Interviewer: What surface does the binder cover on this CAP domain-containing protein from unclassified Myxococcales?

Target: MAYWQLEEQMVPLVNERRAQGANCGSKGSFGPAPPLTVHPALRCAARKHSKDMADNNFFDHTNLMGESPGDRIDQTGYNWSTYGENIAAGNATAAATLNQWMGSDGHCANIMNPSFEHIGVGYHPGGQWGHLWTQVFGAGG

Starting binder: VAIFASAVNGPDDDPGLEEMLELLGLTPAEVSPEERARLRAEFRALMRRGPAAWREYQRRVERRR

This is the structural model for those sequences.
Amino acid sequence: MAYWQLEEQMVPLVNERRAQGANCGSKGSFGPAPPLTVHPALRCAARKHSKDMADNNFFDHTNLMGESPGDRIDQTGYNWSTYGENIAAGNATAAATLNQWMGSDGHCANIMNPSFEHIGVGYHPGGQWGHLWTQVFGAGG
Amino acid sequence: VAIFASAVNGPDDDPGLEEMLELLGLTPAEVSPEERARLRAEFRALMRRGPAAWREYQRRVERRR
């Protein structure tokens, strides 16, 4: 399956979980939230980061040049009022990766955050981590 | 399969720190700014070394209790 197909599969799965609501443990309970819309700028930032982690063999929100998720989003021209980022490594499918994130309070809180309007997803295989996923969430832009 | 994840919950979040604090059984209030920086640096070093290094670190922490 092509990388863009894996990335596209993630979005409806996320929106299904947002529609259901979730208990994110220490981050609280969230009721149903509106669906997120894919934003090309956030997708660009997410894809760039997943490829960077795979090609350069690291797993971190801050890249080897010291750029944060906010810095990468800024480089796209997306004018955020807030943002979030989930990264994951190891699972080769959108469904398994989403299940992993939903089982963690911080990741769950990003996915369920009703303030976010937009999502971008990036997938890239490679490096010691095998399969790298990035979700970028935004509001404002 | 070795599965790892990290989250940034907004522009002021301190990535890597929450993962380390959870492993060590500490709250943010229990650590100084200097210790927070050290833990972040250690997390980054472990993630660059790869999944085997992270698993070994986890095992060492669990044995110290």
């Amino acid at each position: 399956m092509a990388y863009w197909q894996l990335e596209e599969q993630m979005v409806p799965l996320v929106n299904e979980r947002r529609a259901q609501g979730a208990n994110c443990g220490s981050k609280g309970s969230f009721g149903p939230a509106p669906p997120l819309t894919v934003h090309p700028a956030l997708r660009c930032a997410a894809r760039k980061h997943s490829k960077d982690m795979a090609d350069n063999n690291f797993f971190d929100h801050t890249n080897l040049m010291g750029e944060s998720p906010g810095d990468r989003i800024d480089q796209t021209g997306y004018n955020w009022s807030t943002y979030g980022e989930n990264i994951a490594a190891g699972n080769a499918t959108a469904a398994a990766t989403l299940n992993q994130w939903m089982g963690s309070d911080g990741h769950c809180a990003n996915i369920m955050n009703p303030s976010f309007e937009h999502i971008g997803v990036g997938y890239h295989p490679g490096g010691q981590w095998g399969h790298l996923w990035t979700q970028v969430f935004g509001a404002g832009g | 399969v070795a599965i790892f994840a990290s989250a940034v919950n907004g522009p002021d979040d301190d990535p890597g720190l929450e993962e380390m604090l959870e492993l060590l059984g500490l709250t943010p209030a229990e650590v100084s700014p200097e210790e927070r920086a050290r833990l972040r640096a250690e997390f980054r070093a472990l993630m660059r070394r790869g999944p085997a290094a992270w698993r070994e670190y986890q095992r060492r922490v669990e044995r110290r209790r």

Designer: The binder's strand pairs with the target's Tyr83 to Ala89 strand, beside His61 and His107, while its helices reach Phe59, Asp60 and Trp129. All structures and binding effects here are computed, and would need confirming by experiment. Mutated residues are always the binder's, and the partners they touch are the target's.

Interviewer: What about tyrosine in place of Phe4 and serine in place of Pro51? Both old residues contact Trp129.

Designer: Predicted affinity decreases, with no reliable pose. Added polarity may suit that aromatic patch poorly.

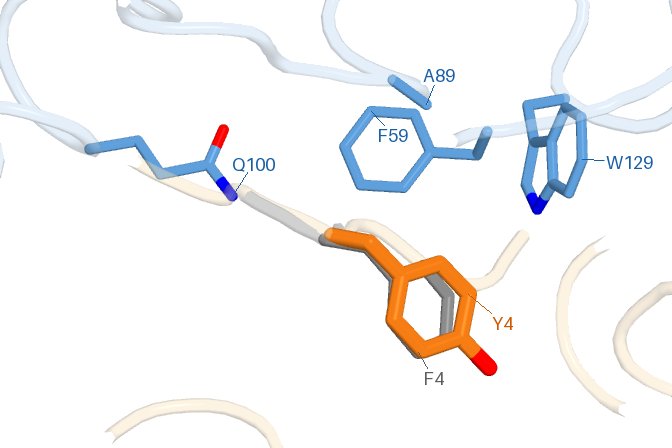
Tyrosine in place of Phe4 near Phe59 and Trp129, with old side chains gray, new ones orange and target residues blue. Only one of the repeated predictions is pictured each time, with dashes for its possible hydrogen bonds; the text counts only contacts that most of the models share.

Interviewer: Next are proline in place of Val1, tyrosine in place of Arg44 and glycine in place of Pro51. Arg44 forms a salt bridge with Asp60.

Designer: Computed binding goes down, and placement is uncertain. Losing the charge pair could contribute.

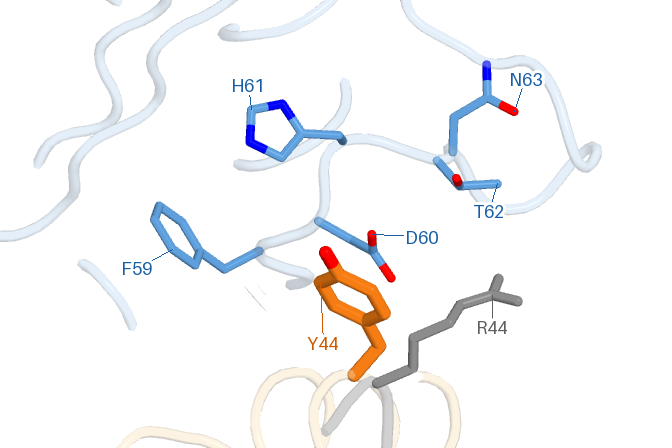
Tyrosine in place of Arg44, near Asp60.

Interviewer: And lysine in place of Pro15, which rests on His61, with tryptophan in place of Arg48, which grazes Asn57?

Designer: This step is predicted to impair binding. Without a dependable pose, the cause stays open.

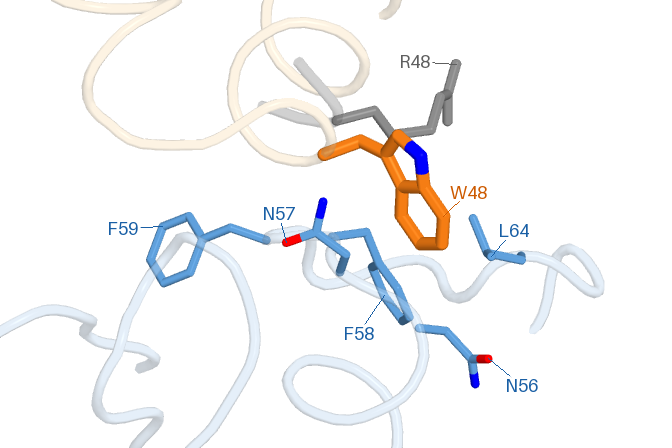
Tryptophan in place of Arg48, near Asn57 and Phe59.

Interviewer: Take glutamate in place of Ala5, asparagine in place of Ser6 and lysine in place of Pro51. Ala5 contacts Ala88, and Ser6 hydrogen-bonds to His61.

Designer: Predicted affinity decreases, and the geometry is doubtful. The new charges may sit badly against nonpolar partners.

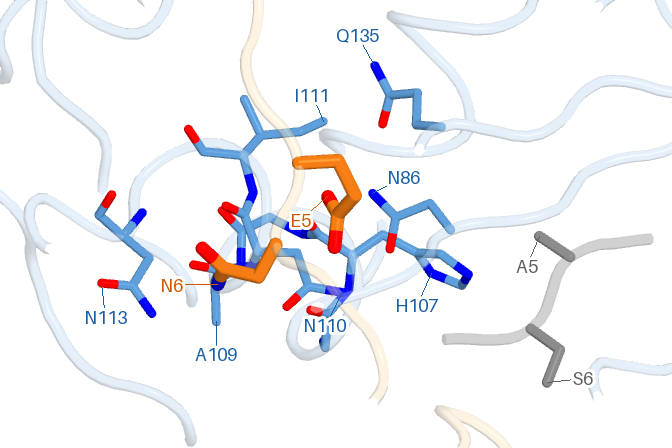
Glutamate in place of Ala5 and asparagine in place of Ser6, near His107.

Interviewer: What of threonine in place of Ile3, serine in place of Val8 and leucine in place of Met47? They currently touch Gln100, His61 and Phe59, respectively.

Designer: Down goes computed binding, without a trustworthy pose. Reduced nonpolar packing is one possibility.

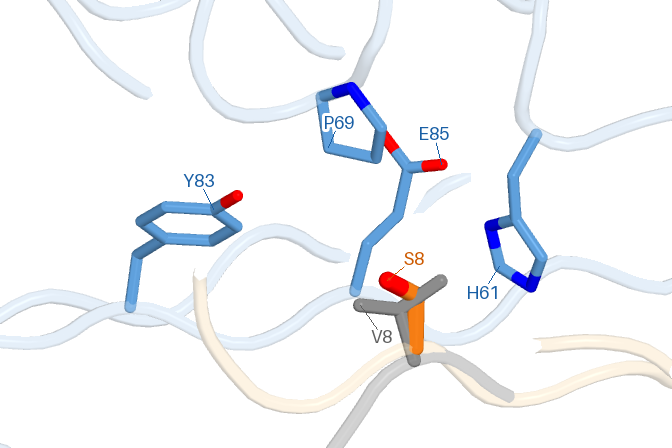
Serine in place of Val8, near His61 and Pro69.

Interviewer: And tyrosine alone in place of Val8, beside His61?

Designer: Predicted affinity increases, making this the baseline. Tyr8 keeps the backbone hydrogen bonds and adds packing against Pro69, Tyr83 and Glu85. Its ring probably covers surface that valine cannot reach.

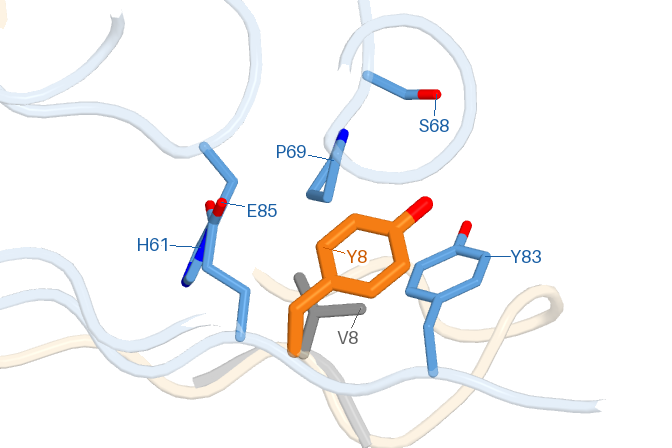
Tyrosine in place of Val8, near Pro69, Tyr83 and Glu85.

Interviewer: Now isoleucine in place of Ser6, glycine in place of Ala7 and alanine in place of Pro51? Ser6 contacts Ile87, and Ala7 lies against His107.

Designer: Computed binding goes down sharply, with no convincing pose. Glycine may loosen the strand, though no mutation is isolated.

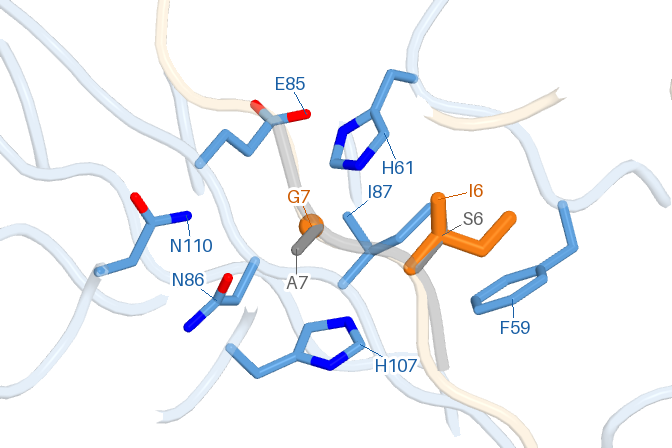
Isoleucine in place of Ser6 and glycine in place of Ala7, near Ile87 and His107.

Interviewer: How about alanine in place of Ile3, which touches Gln100, and phenylalanine in place of Ser6, which bonds to His61?

Designer: The pair is predicted to improve binding greatly and becomes the baseline. Ala3 makes little contact. Phe6 gives up serine's side-chain hydrogen bond but packs against Phe59 and Ile87, plausibly a good trade on a hydrophobic patch.

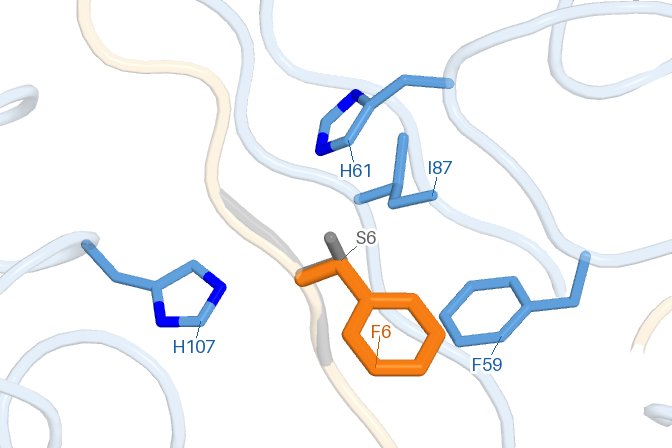
Phenylalanine in place of Ser6, near Phe59 and Ile87.

Interviewer: Consider isoleucine in place of Ala3, leucine in place of Arg49 and glutamate in place of Arg55. Ala3 brushes Gly90, Arg49's backbone bonds to Gln128, and Arg55 has no lasting partner.

Designer: Predicted affinity is essentially unchanged, so the baseline stays. Ile3 contacts Gly90 and Gln100, and Leu49 keeps the backbone bond, which needs no particular side chain.

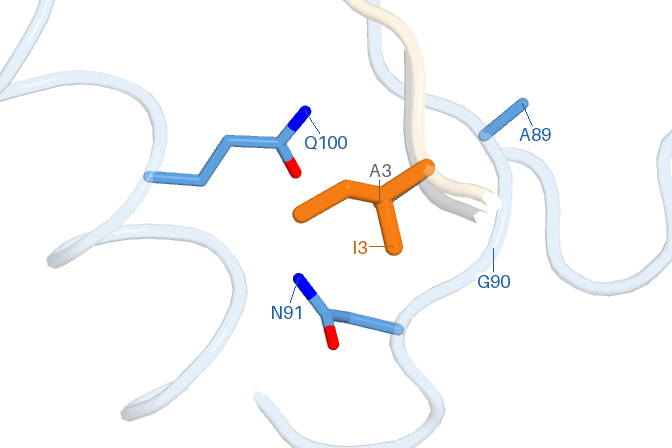
Isoleucine in place of Ala3, near Gly90 and Gln100.

Interviewer: Then alanine in place of Val1, methionine in place of Ala7 and lysine in place of Asn9? Ala7 and Asn9 both contact Gly106.

Designer: Predicted affinity decreases steeply. The binder shifts, Met7 only skims the target, and Lys9 loses contact. The strand appears to slip, with the binder's Ala2 replacing Phe4 as partner to Ala89.

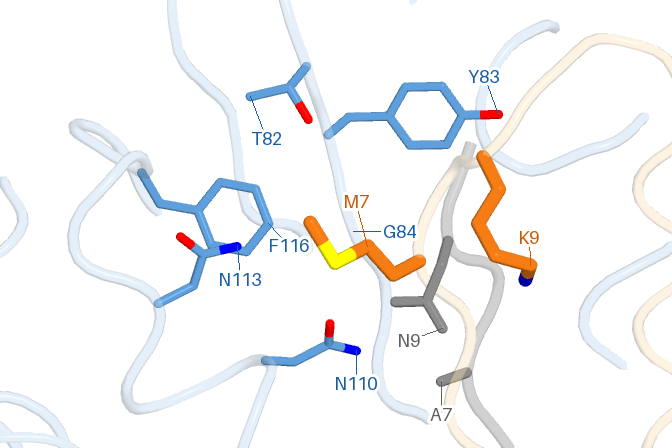
Methionine in place of Ala7 and lysine in place of Asn9, near Tyr83 and Asn110.

Interviewer: What about serine in place of Phe6, valine in place of Tyr8 and asparagine in place of Asp12? The rings cover Phe59 and Pro69, while Asp12 has no steady contact.

Designer: Computed binding goes down a long way. Strand pairing survives but the rings' extra packing disappears, suggesting that it matters considerably.

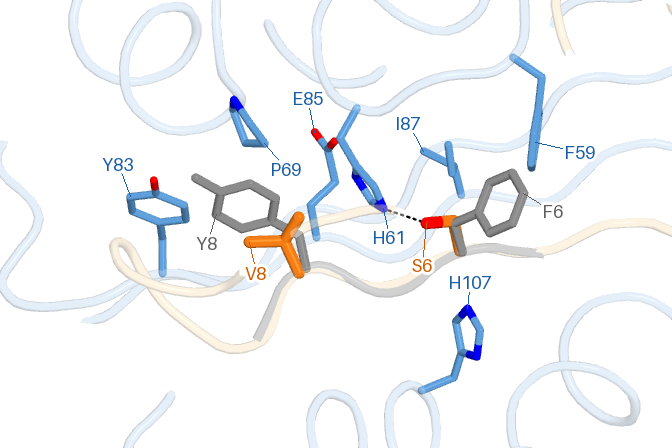
Serine in place of Phe6 and valine in place of Tyr8, near Phe59 and Pro69.

Interviewer: And isoleucine in place of Ala3, lysine in place of Glu22 and leucine in place of Pro28? Only Ala3 touches the target, lightly.

Designer: Computed binding goes up, and all three enter the baseline. Ile3 meets Gly90 and Gln100, while Lys22 and Leu28 make no steady contact. The same isoleucine came with no gain earlier, so contacts alone don't explain this.

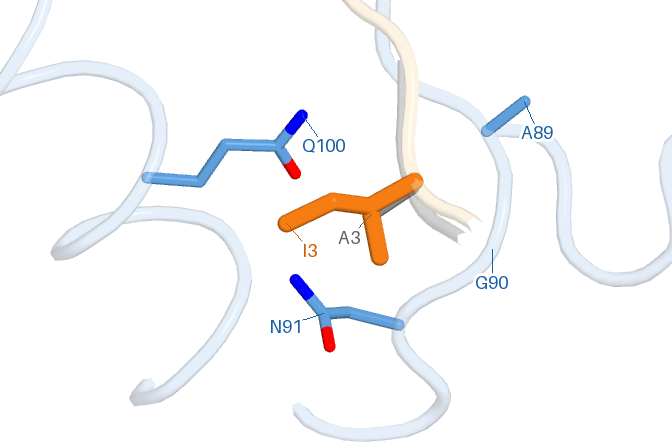
Isoleucine in place of Ala3, near Gly90 and Gln100.

Interviewer: Next, leucine in place of Ala5, lysine in place of Phe6 and proline in place of Gly50? Ala5 contacts Ala88, Phe6 covers Ile87, and Gly50 skims Trp129.

Designer: These are predicted to impair binding severely, leaving the pose unresolved. A charge probably suits Phe6's hydrophobic site poorly.

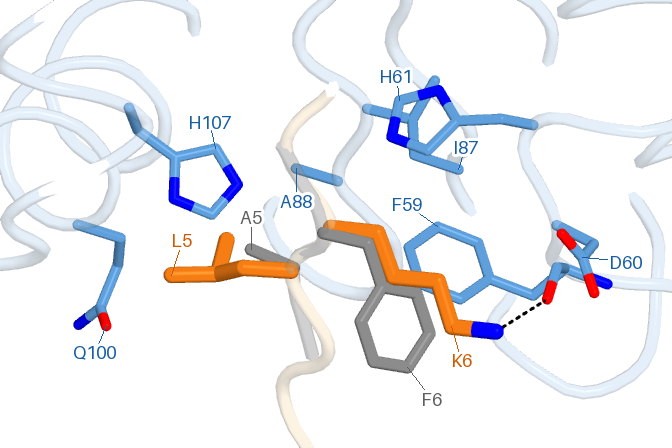
Leucine in place of Ala5 and lysine in place of Phe6, near Ile87 and Ala88.

Interviewer: Take threonine in place of Ile3, lysine in place of Pro11 and leucine in place of Phe43. Ile3 touches Gln100, Pro11 rests on Trp80 and Tyr83, and Phe43 on Asp60.

Designer: Predicted affinity decreases greatly as the binder moves. Thr3 still reaches Gln100, but Lys11 and Leu43 lose their partners, perhaps removing supports that position the strand.

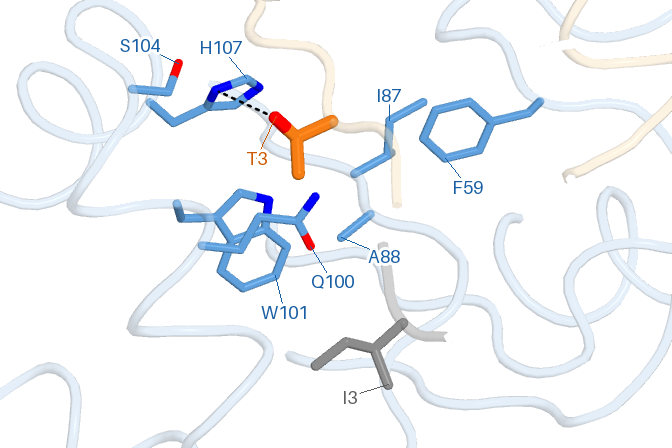
Threonine in place of Ile3, near Gln100.

Interviewer: And leucine in place of Phe43 with phenylalanine in place of Arg44, both beside Asp60?

Designer: Computed binding goes down heavily, and no pose is credible. Either mutation could be responsible.

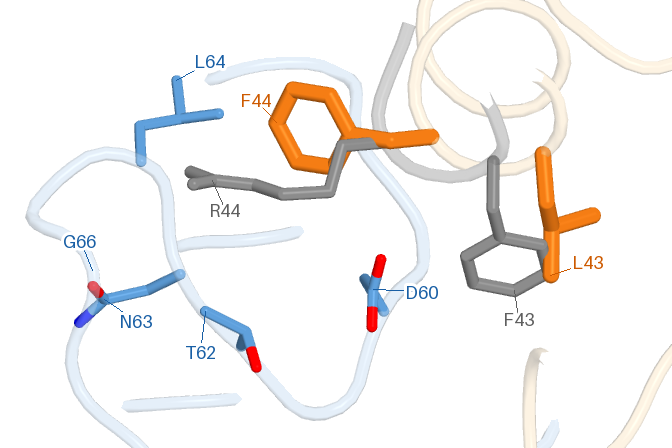
Leucine in place of Phe43 and phenylalanine in place of Arg44, near Asp60.

Interviewer: What about just leucine in place of Arg44, which now only brushes Asp60 and its loop?

Designer: That alone is predicted to impair binding greatly, with placement again uncertain. Such light contacts don't explain it, but positive charge near Asp60 may matter, consistent with the tyrosine and phenylalanine variants.

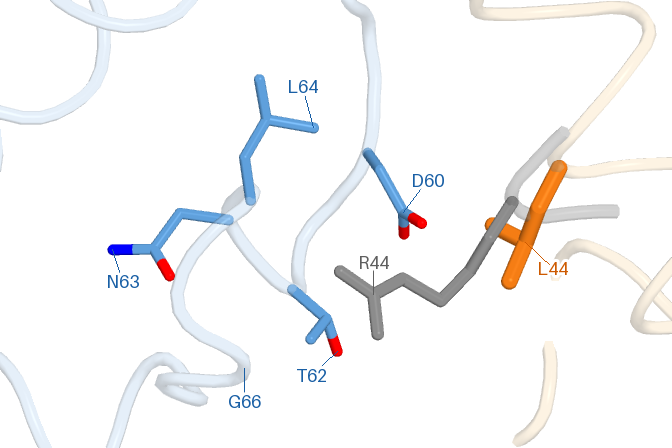
Leucine in place of Arg44, near Asp60 and Thr62.

Interviewer: How about glutamine in place of Ala5, tyrosine in place of Ala7 and valine in place of Asn9? Both alanines contact His107, and Asn9 hydrogen-bonds to Gly106 and Asn110.

Designer: Predicted affinity holds about level, and the baseline stands. Gln5 gains a hydrogen bond to Gln100 and packing on Trp101, Tyr7 keeps alanine's contacts, and Val9 loses asparagine's bonds. Gains and losses may cancel.

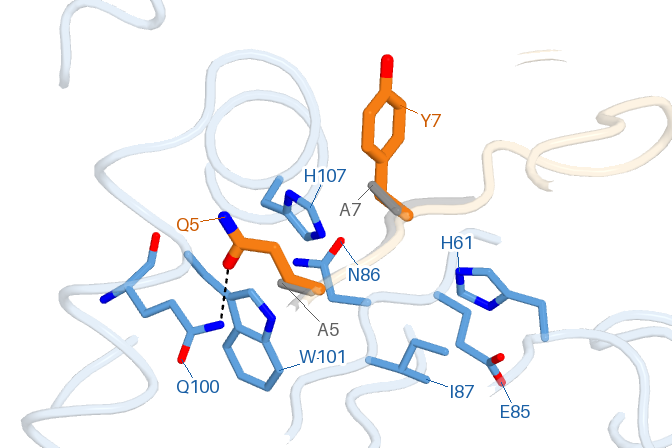
Glutamine in place of Ala5 and tyrosine in place of Ala7, near Gln100 and His107.

Interviewer: Which design comes out best?

Designer: The one that adds Phe6, Tyr8, Lys22 and Leu28 to the start. Its predicted affinity increases greatly overall, and its modelled interface is confident.

Final binder: VAIFAFAYNGPDDDPGLEEMLKLLGLTLAEVSPEERARLRAEFRALMRRGPAAWREYQRRVERRR

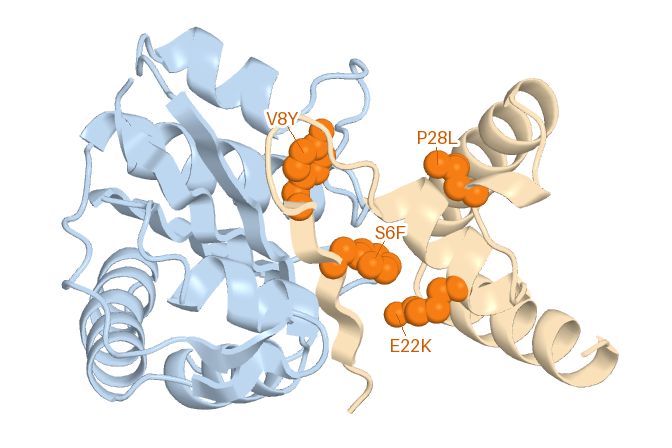
The final complex, with the target pale blue, the binder pale orange and side chains that differ from the start as orange spheres.

Interviewer: So what does this target want?

Designer: The predictions favor a strand paired backbone to backbone with the target's, carrying aromatic side chains: Phe4 against Phe59 and Trp129, Phe6 against Phe59 and Ile87, and Tyr8 against Pro69 and Tyr83. They also favor keeping the binder's Arg44 near Asp60 and, less certainly, its nonpolar Pro11, Phe43, Met47 and Pro51.

Binder positions 5 and 7 can accept larger side chains, at least in one combination. Avoid hydrophobic replacements for Arg44 and small residues at both 6 and 8. Charges at 5 and 6 also look unfavorable, though that evidence comes only from steps with several mutations.